The target is a bacterial DUF2237 domain-containing protein: MTTATNVLGTPLAPCCTSPMTGFYRDGCCNTGAGDMGVHVVCAQMTPEFLAFTKAQGNDLSTPMPAFQFPGLKPGDRWCLCAPRWQEALEAGVAPPVILDATHASAVEHVSLADLKNYAL

The starting binder is a nanobody: QVQLQESGGGLVQPGGSLRLSCAASGLPNIDNYMSWYRQAPGKERELVATTFNYGGRTQYADSVKGRFTISRDNAKNTVSLQMNSLKPEDTAVYYCNLILTLDGLTEEYWGQGTQVTVSS

Predicted structure:
């Protein structure tokens, strides 16, 4: 059992298990030395973000059957790469975040104030 | 179908340089790690350098820091490894590796390898 902490200083809550998310594929936005993408921001997908991040080279919406990935839909929750969340914020299309499920290390890449402004 | 093709290996004297290249084809439009690994005879395969396709993030094995530089051309889906100040200890088969990362997809791809030999 991990004792990882979210950005609020409490135990890290699960982000989503359907579809299963997380760098370690355990539904939690946990991270480690091997997670160079820093997949620590639990976000709820929006049509605007999915279209934006696809245009930026990170297509999360198109199904990829060869990789058993069904594509994300608006409303799905996902552990986003923190720099990609920041990119979307700067473009005005950041998706809302679930603070309880966002790993404490996210603040090394994005501001807590910005995360709180987008909190569900 | 993802395919990786390495090139640039060869025989070089100690203190010399080589540049390895790896071209990826069939790469889906999602975030990914491209890496170089190496395996010397009788040793386990080890990570040499890795790069994420977004944000310029890189990581190097301690044994190659300051001598090797990984670089990436996202438009051509090509990763390169500039190897300077080569030592006999760098002799190995070098493998290109790709990991697709939708925050932890475990789909991993390997090239066939290219031999680097550092000898007088």
């Amino acid at each position: 059992m991990t004792t990882a902490t979210n950005v609020l200083g409490t135990p890290l809550a699960p982000c989503c298990t359907s579809p299963m998310t997380g760098f370690y594929r355990d539904g939690c936005c946990n991270t480690g030395a091997g997670d160079m993408g820093v997949h620590v921001v639990c976000a709820q997908m929006t049509p605007e973000f999915l279209a934006f991040t696809k245009a930026q080279g990170n297509d999360l919406s198109t199904p990829m059957p060869a990789f058993q990935f069904p594509g994300l839909k608006p409303g799905d929750r996902w552990c986003l790469c923190a720099p990609r969340w920041q990119e979307a914020l700067e473009a005005g299309v950041a998706p809302p975040v679930i603070l309880d499920a966002t790993h404490a290390s996210a603040v090394e890449h994005v501001s807590l104030a910005d995360l709180k402004n987008y909190a569900l | 179908q993802v395919q990786l093709q390495e090139s640039g290996g060869g025989l070089v004297q100690p203190g010399g340089s080589l540049r390895l290249s790896c071209a990826a084809s069939g790469l889906p439009n999602i975030d990914n790690y491209m890496s170089w690994y190496r395996q010397a005879p009788g040793k386990e395969r080890e990570l040499v350098a890795t790069t994420f396709n977004y944000g310029g993030r890189t990581q190097y094995a301690d044994s190659v820091k300051g001598r090797f530089t990984i670089s990436r051309d996202n438009a051509k889906n090509t990763v390169s490894l500039q190897m300077n100040s080569l030592k006999p200890e760098d002799t190995a088969v070098y493998y290109c590796n790709l990991i697709l990362t939708l925050d932890g997809l475990t789909e991993e791809y390997w090239g066939q390898g290219t031999q680097v030999t550092v000898s007088s």

The site is mostly loops. The nanobody's CDR1 lies along target Gly57 to Asp59, CDR2 covers target Met36 and a helix carrying Arg84, and CDR3 reaches target Arg25 and the hydrophobic pair Phe67 and Phe69.

All structures and outcomes here are computed, with nothing measured in a lab. Numbering is sequential along each chain rather than by an antibody scheme. Edited residues are the nanobody's, and their contact partners are the target's. Each mutant is compared with the parent sequence, the best design so far.

## Positions 31 and 102

What do Asp31 to Asn and Leu102 to Phe do? Asp31 forms a salt bridge with Arg84, and Leu102 touches Phe69 and Arg25. The mutant ranks about level, so the parent sequence stays. Asn31 hydrogen-bonds to Arg84, while Phe102 gains Met64 and Phe67 but loses Arg25, trades that may cancel.

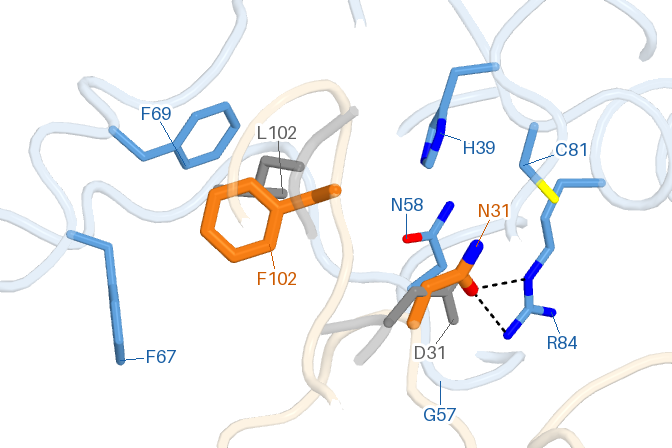
Leu102 to Phe and Asp31 to Asn near target Phe67 and Arg84, with old side chains gray, new ones orange and target residues blue. Here and below, any dashes link polar atoms that lie close in one sampled model; a bond that most other predictions lack is treated as absent in the text.

## Positions 29 and 103

What about Asn29 to Tyr with Asp103 to Gln? Asn29 hydrogen-bonds to the Lys54 backbone, and Asp103 pairs with Arg25. This mutant ranks higher and becomes the parent sequence. Tyr29 stays against Gly57, and Gln103 bonds to the Gly22 and Cys79 backbones. The lost Lys54 bond and salt bridge appear dispensable.

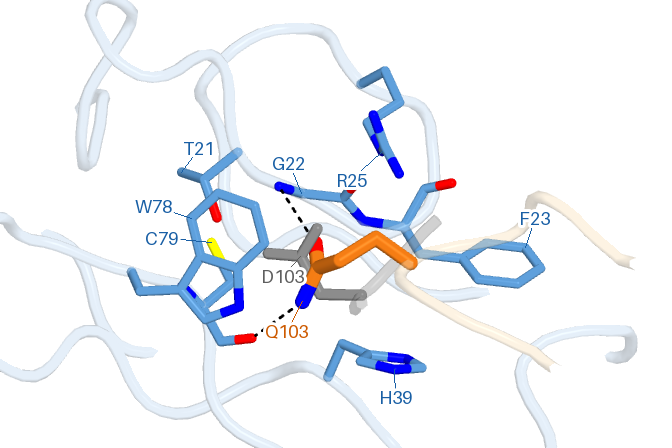
Asp103 to Gln among target Gly22, Arg25 and Cys79.

## Positions 29 and 102

Do Tyr29 to Val and Leu102 to Val suit the site? Tyr29 rests on Gly57, and Leu102 on Phe67 and Phe69. The pair ranks higher, and both edits carry forward. The valines keep those contacts and Val29 adds packing against Asp59, suggesting that compact side chains suffice.

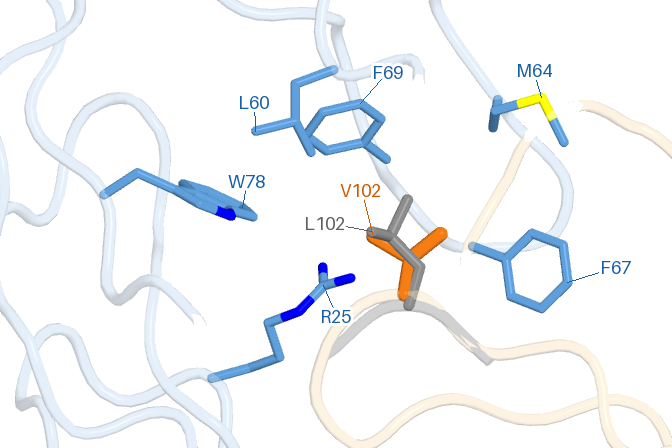
Leu102 to Val beside target Phe67 and Phe69.

## Positions 57 and 100

How do Arg57 to Asp and Leu100 to Tyr fare? Arg57 contacts the Met36 backbone and Pro83, while Leu100 meets Phe67. They rank far lower. No reliable pose emerges, so contacts cannot tell us whether charge reversal or bulk is responsible.

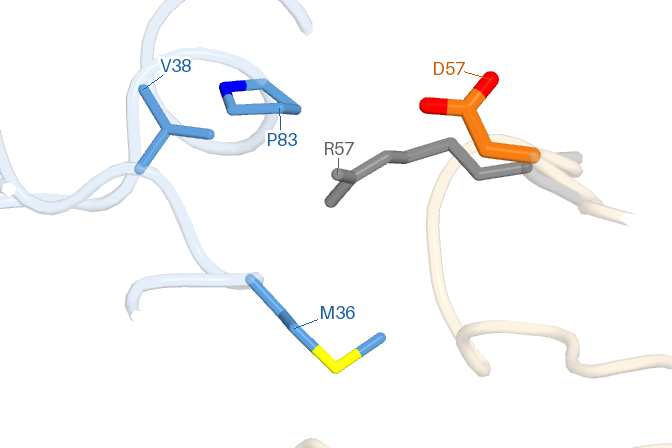
Arg57 to Asp, overlaid on the earlier pose, near target Met36 and Pro83.

## Positions 30 and 52

What follows from Ile30 to Trp and Phe52 to Leu? Ile30 lies against Met64 and Phe67, and Phe52 against Met36. The mutant ranks far lower and cannot be placed with confidence. Tryptophan may be too large, though losing the ring at 52 could also matter.

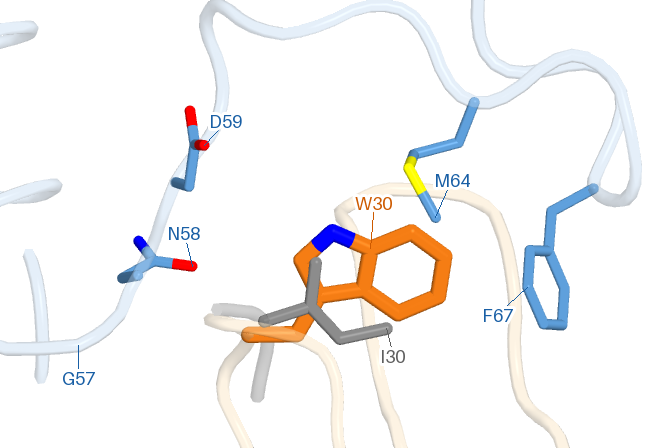
Ile30 to Trp near target Met64 and Phe67.

## Positions 52 and 104

And Phe52 to Val with Gly104 to Val? Phe52 sits on Met36, while Gly104 only grazes Phe23. The result ranks far lower. Val52 keeps Met36 and Val104 touches little, but nanobody Ile30 and Val102 both lose Phe67, which may loosen the hydrophobic packing.

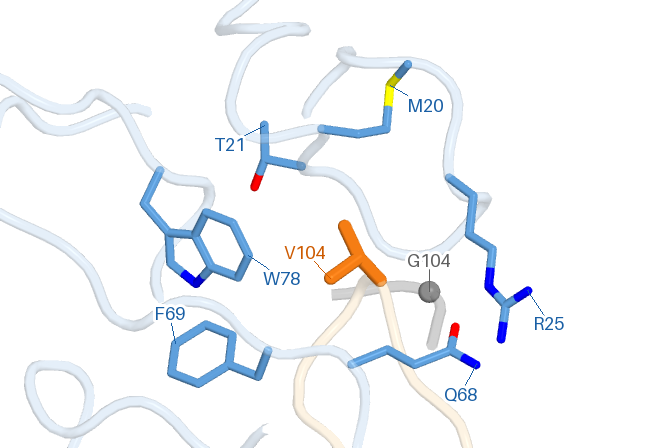
Gly104 to Val near target Arg25 and Gln68, with the old binder overlaid on the new pose.

## Positions 57 and 109

Where do Arg57 to Ser and Tyr109 to Leu lead? Arg57 touches Met36 and Pro83, and Tyr109 has no stable partner. The mutant ranks higher and takes over as the parent sequence. The pose shifts: Ser57 meets Met36, Leu109 reaches Phe67, and the CDR1 backbone gains hydrogen bonds to target Gly57 and Asn58. Either edit could be behind this apparently better fit.

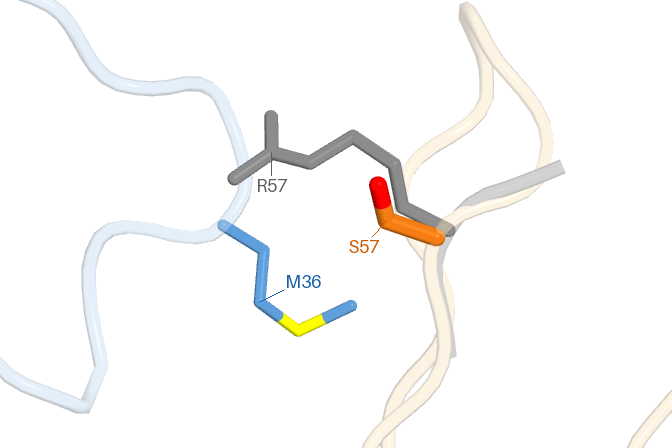
Arg57 to Ser beside target Met36, with the old binder overlaid on the new pose.

## Positions 33 and 54

What happens with Tyr33 to Glu and Tyr54 to Glu? Tyr33 covers Phe23 and Met36 and bonds to Asp35 and Gly37; Tyr54 lies along Pro83, Arg84 and Glu87. The design ranks far lower, with no dependable pose. Lost ring packing and repulsion from Asp35 and Glu87 are plausible causes.

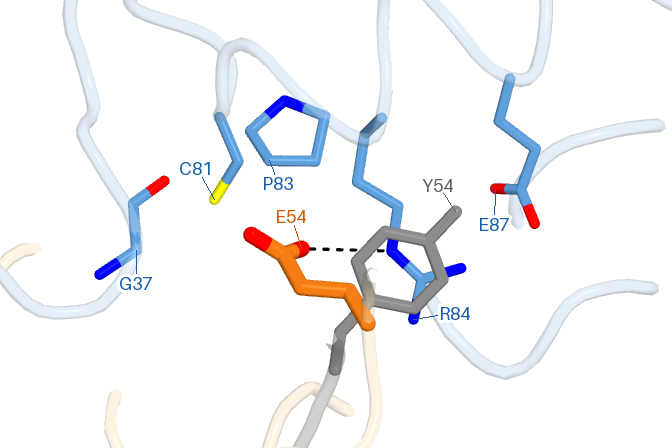
Tyr54 to Glu near target Pro83, Arg84 and Glu87.

## Positions 52 and 54

How about Phe52 to Tyr and Tyr54 to Met? Phe52 now touches Met36, Gly37, His39 and Cys81, and Tyr54 hydrogen-bonds to Glu87. Together they rank far lower. Tyr52 loses His39 and Cys81, while Met54 stays on the helix without the hydrogen bond. Both losses may contribute.

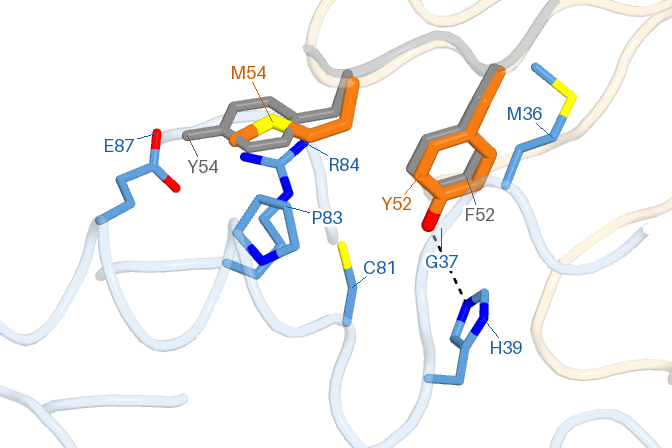
Phe52 to Tyr and Tyr54 to Met near target His39, Cys81 and Glu87.

## Positions 54 and 103

What comes of Tyr54 to Gln with Gln103 to Asp? Tyr54 spans three helix residues, and Gln103 now rests on Phe67. This mutant ranks far lower. Asp103 keeps Phe67 and adds a backbone bond to Arg25, but Gln54 touches only Arg84, so reduced helix coverage may be part of the cost.

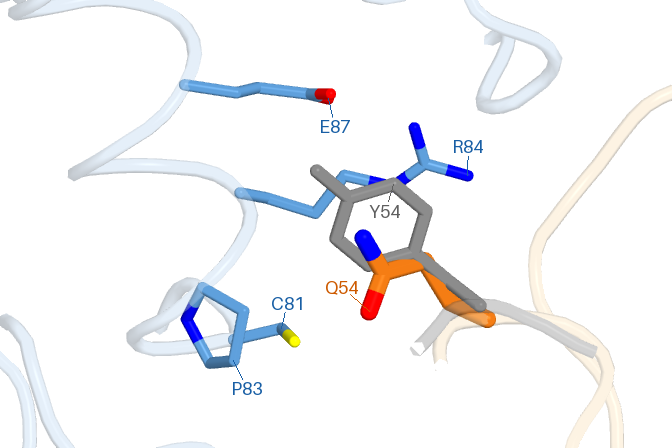
Tyr54 to Gln beside target Pro83, Arg84 and Glu87.

## Positions 33 and 105

What is the effect of Tyr33 to Gly and Leu105 to Gly? Tyr33 engages Phe23 and the Met36 loop, whereas Leu105 just brushes Tyr24. The pair ranks far lower. Neither glycine makes a substantial contact. The missing tyrosine is the likelier cause, though added flexibility may count too.

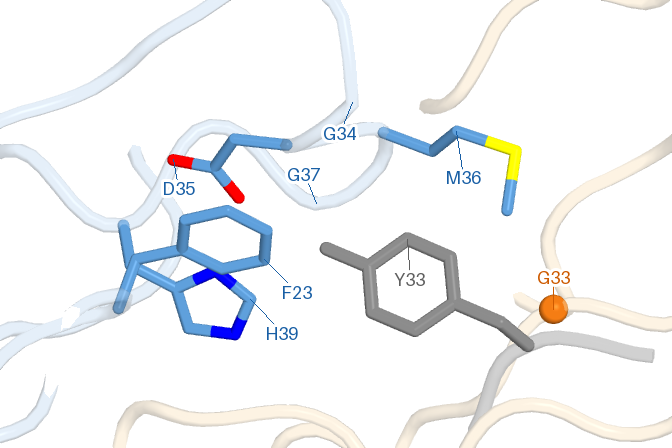
Tyr33 to Gly near target Phe23, Asp35 and Met36.

## Positions 28 and 102

How does the site take Pro28 to Ala and Val102 to Tyr? Both old residues touch Met64, and Val102 also contacts Phe69 and Arg25. The mutant ranks far lower. Ala28 keeps Met64, but Tyr102 exchanges all three partners for Phe23, suggesting its ring does not fit where valine sat.

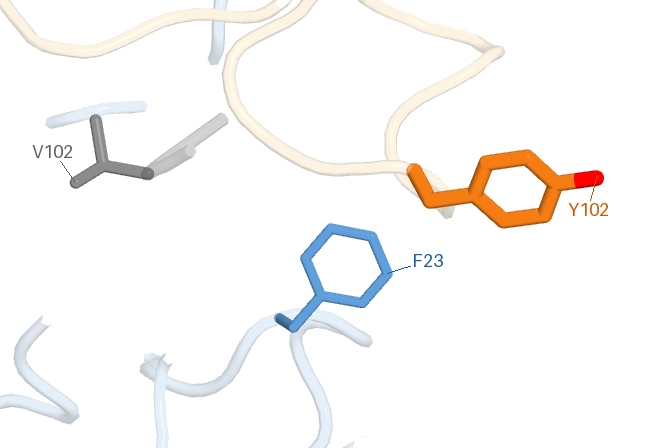
Val102 to Tyr near target Phe23, with the old binder overlaid on the new pose.

## Positions 31 and 109

What about Asp31 to Ser and Leu109 to Trp? Asp31 contacts Asn58 and pairs with Arg84, and Leu109 leans on Phe67. This combination ranks far lower, and its placement is uncertain. Serine cannot form the salt bridge and tryptophan may crowd Phe67, but the two effects cannot be separated.

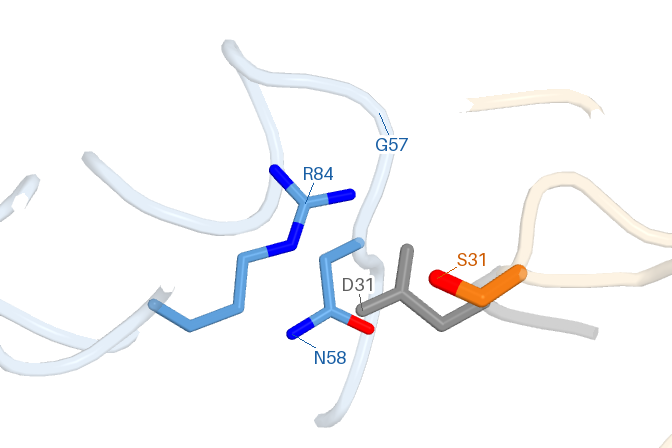
Asp31 to Ser beside target Asn58 and Arg84.

## Positions 59 and 104

Where do Gln59 to Met and Gly104 to Trp land? Gln59 touches Met36 and bonds to the Ala33 backbone, while Gly104 skims Phe67. The ranking hardly moves, and the parent sequence stays. Trp104 gains Met20 and Arg25, perhaps offsetting the hydrogen bond that Met59 gives up.

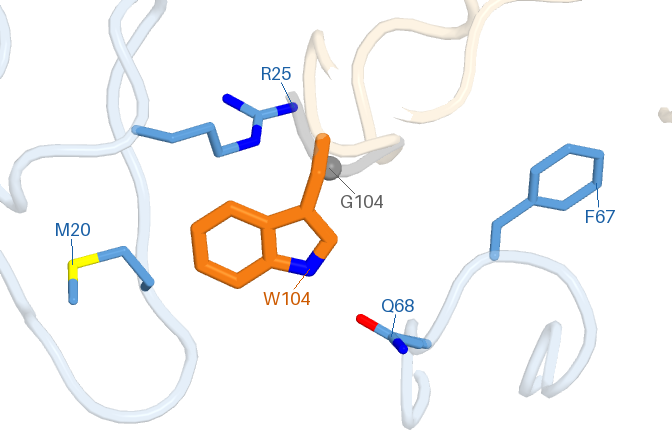
Gly104 to Trp near target Met20 and Arg25.

## Positions 103 and 107

How do Gln103 to Asp and Glu107 to Ile fare? Gln103 lies against Phe67, which Glu107 scarcely reaches. They rank far lower. Ile107 meets Phe67 and Asp103 recovers its Arg25 salt bridge, yet nanobody Ile30 loses Gly57 and Asp59. The CDR3 gains may come at CDR1's expense.

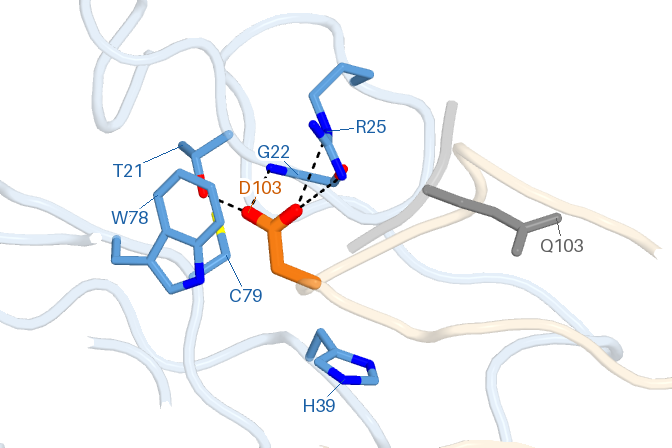
Gln103 to Asp near target Thr21 and Arg25, with the old binder overlaid on the new pose.

## Positions 52 and 57

What do Phe52 to Tyr and Ser57 to Thr change? Both old residues touch Met36, and Phe52 also reaches Gly37, His39 and Cys81. The mutant ranks lower. Of these contacts only His39 is lost, hinting that the added hydroxyl fits poorly, although Thr57 may share the blame.

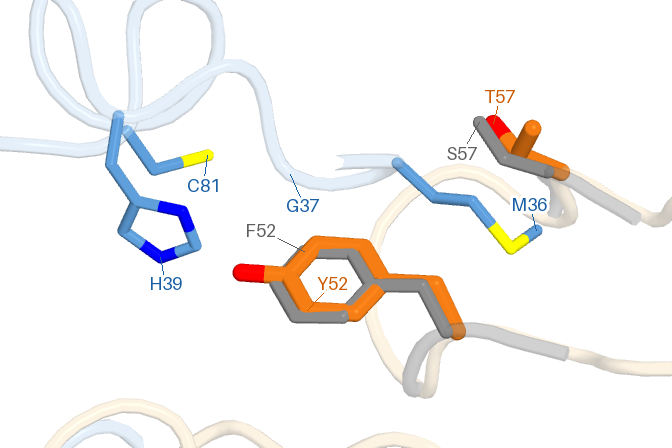
Phe52 to Tyr and Ser57 to Thr near target Met36 and His39.

## Positions 58 and 105

And Thr58 to Asp with Leu105 to Met? Thr58 has only glancing contact with Met36, as does Leu105 with Tyr24. The design ranks far lower. Both new residues remain peripheral, and the contacts do not explain so large a drop.

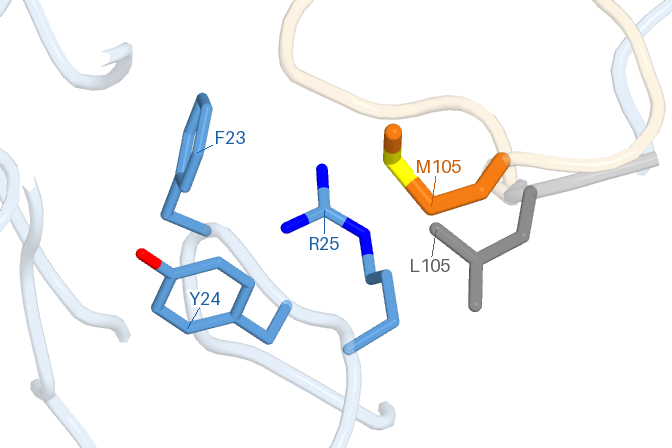
Leu105 to Met near target Phe23 and Tyr24.

## Positions 29 and 102 again

What happens with Val29 to Phe and Val102 to Leu? Val29 contacts Gly57 and Asp59, and Val102 contacts Arg25, Met64 and Phe69. This mutant ranks far lower. Phe29 keeps its partners and Leu102 swaps Met64 for Phe67, but nanobody positions 101 and 102 lose their backbone bonds to Arg25. Extra bulk may displace the loop.

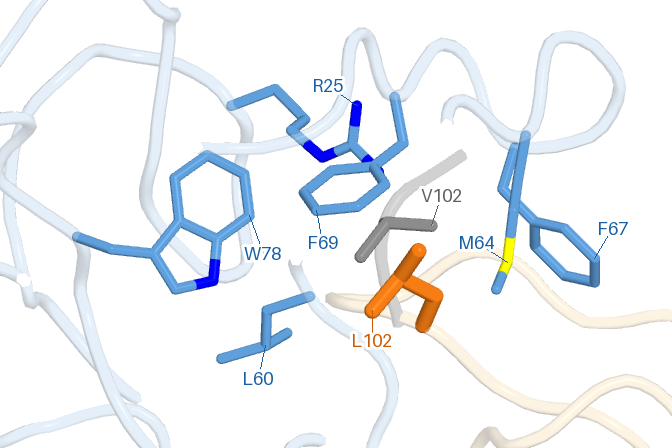
Val102 to Leu among target Arg25, Met64 and Phe67.

## What the target wants

The best design ranks far higher than the start, with a moderately confident predicted interface. It carries Asn29 to Val, Arg57 to Ser, Leu102 to Val, Asp103 to Gln and Tyr109 to Leu.

Its sequence is: QVQLQESGGGLVQPGGSLRLSCAASGLPVIDNYMSWYRQAPGKERELVATTFNYGGSTQYADSVKGRFTISRDNAKNTVSLQMNSLKPEDTAVYYCNLILTVQGLTEELWGQGTQVTVSS

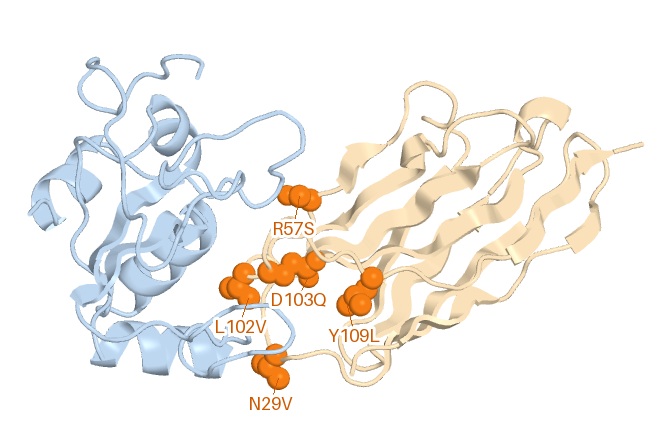
The final complex, with the target pale blue, the binder pale orange and side chains that differ from the start as orange spheres.

Because edits come in pairs, single-position preferences are inferences. The predictions favor three aromatic anchors on the nanobody: Tyr33 at the target's Met36 loop, Phe52 against His39 and Cys81, and Tyr54 along the helix. In CDR1, they favor Val29 and Ile30 pairing backbones with target Asp59 and Gly57, and an acidic Asp31 facing Arg84.

Around target Phe67 and Phe69, they favor aliphatic Leu100, Val102 and Leu109 with neutral Gln103, while a small Ser57 suits target Met36. They argue against replacing the aromatic anchors, enlarging positions 30, 100 or 102, and placing aspartate at 57, 58 or 103.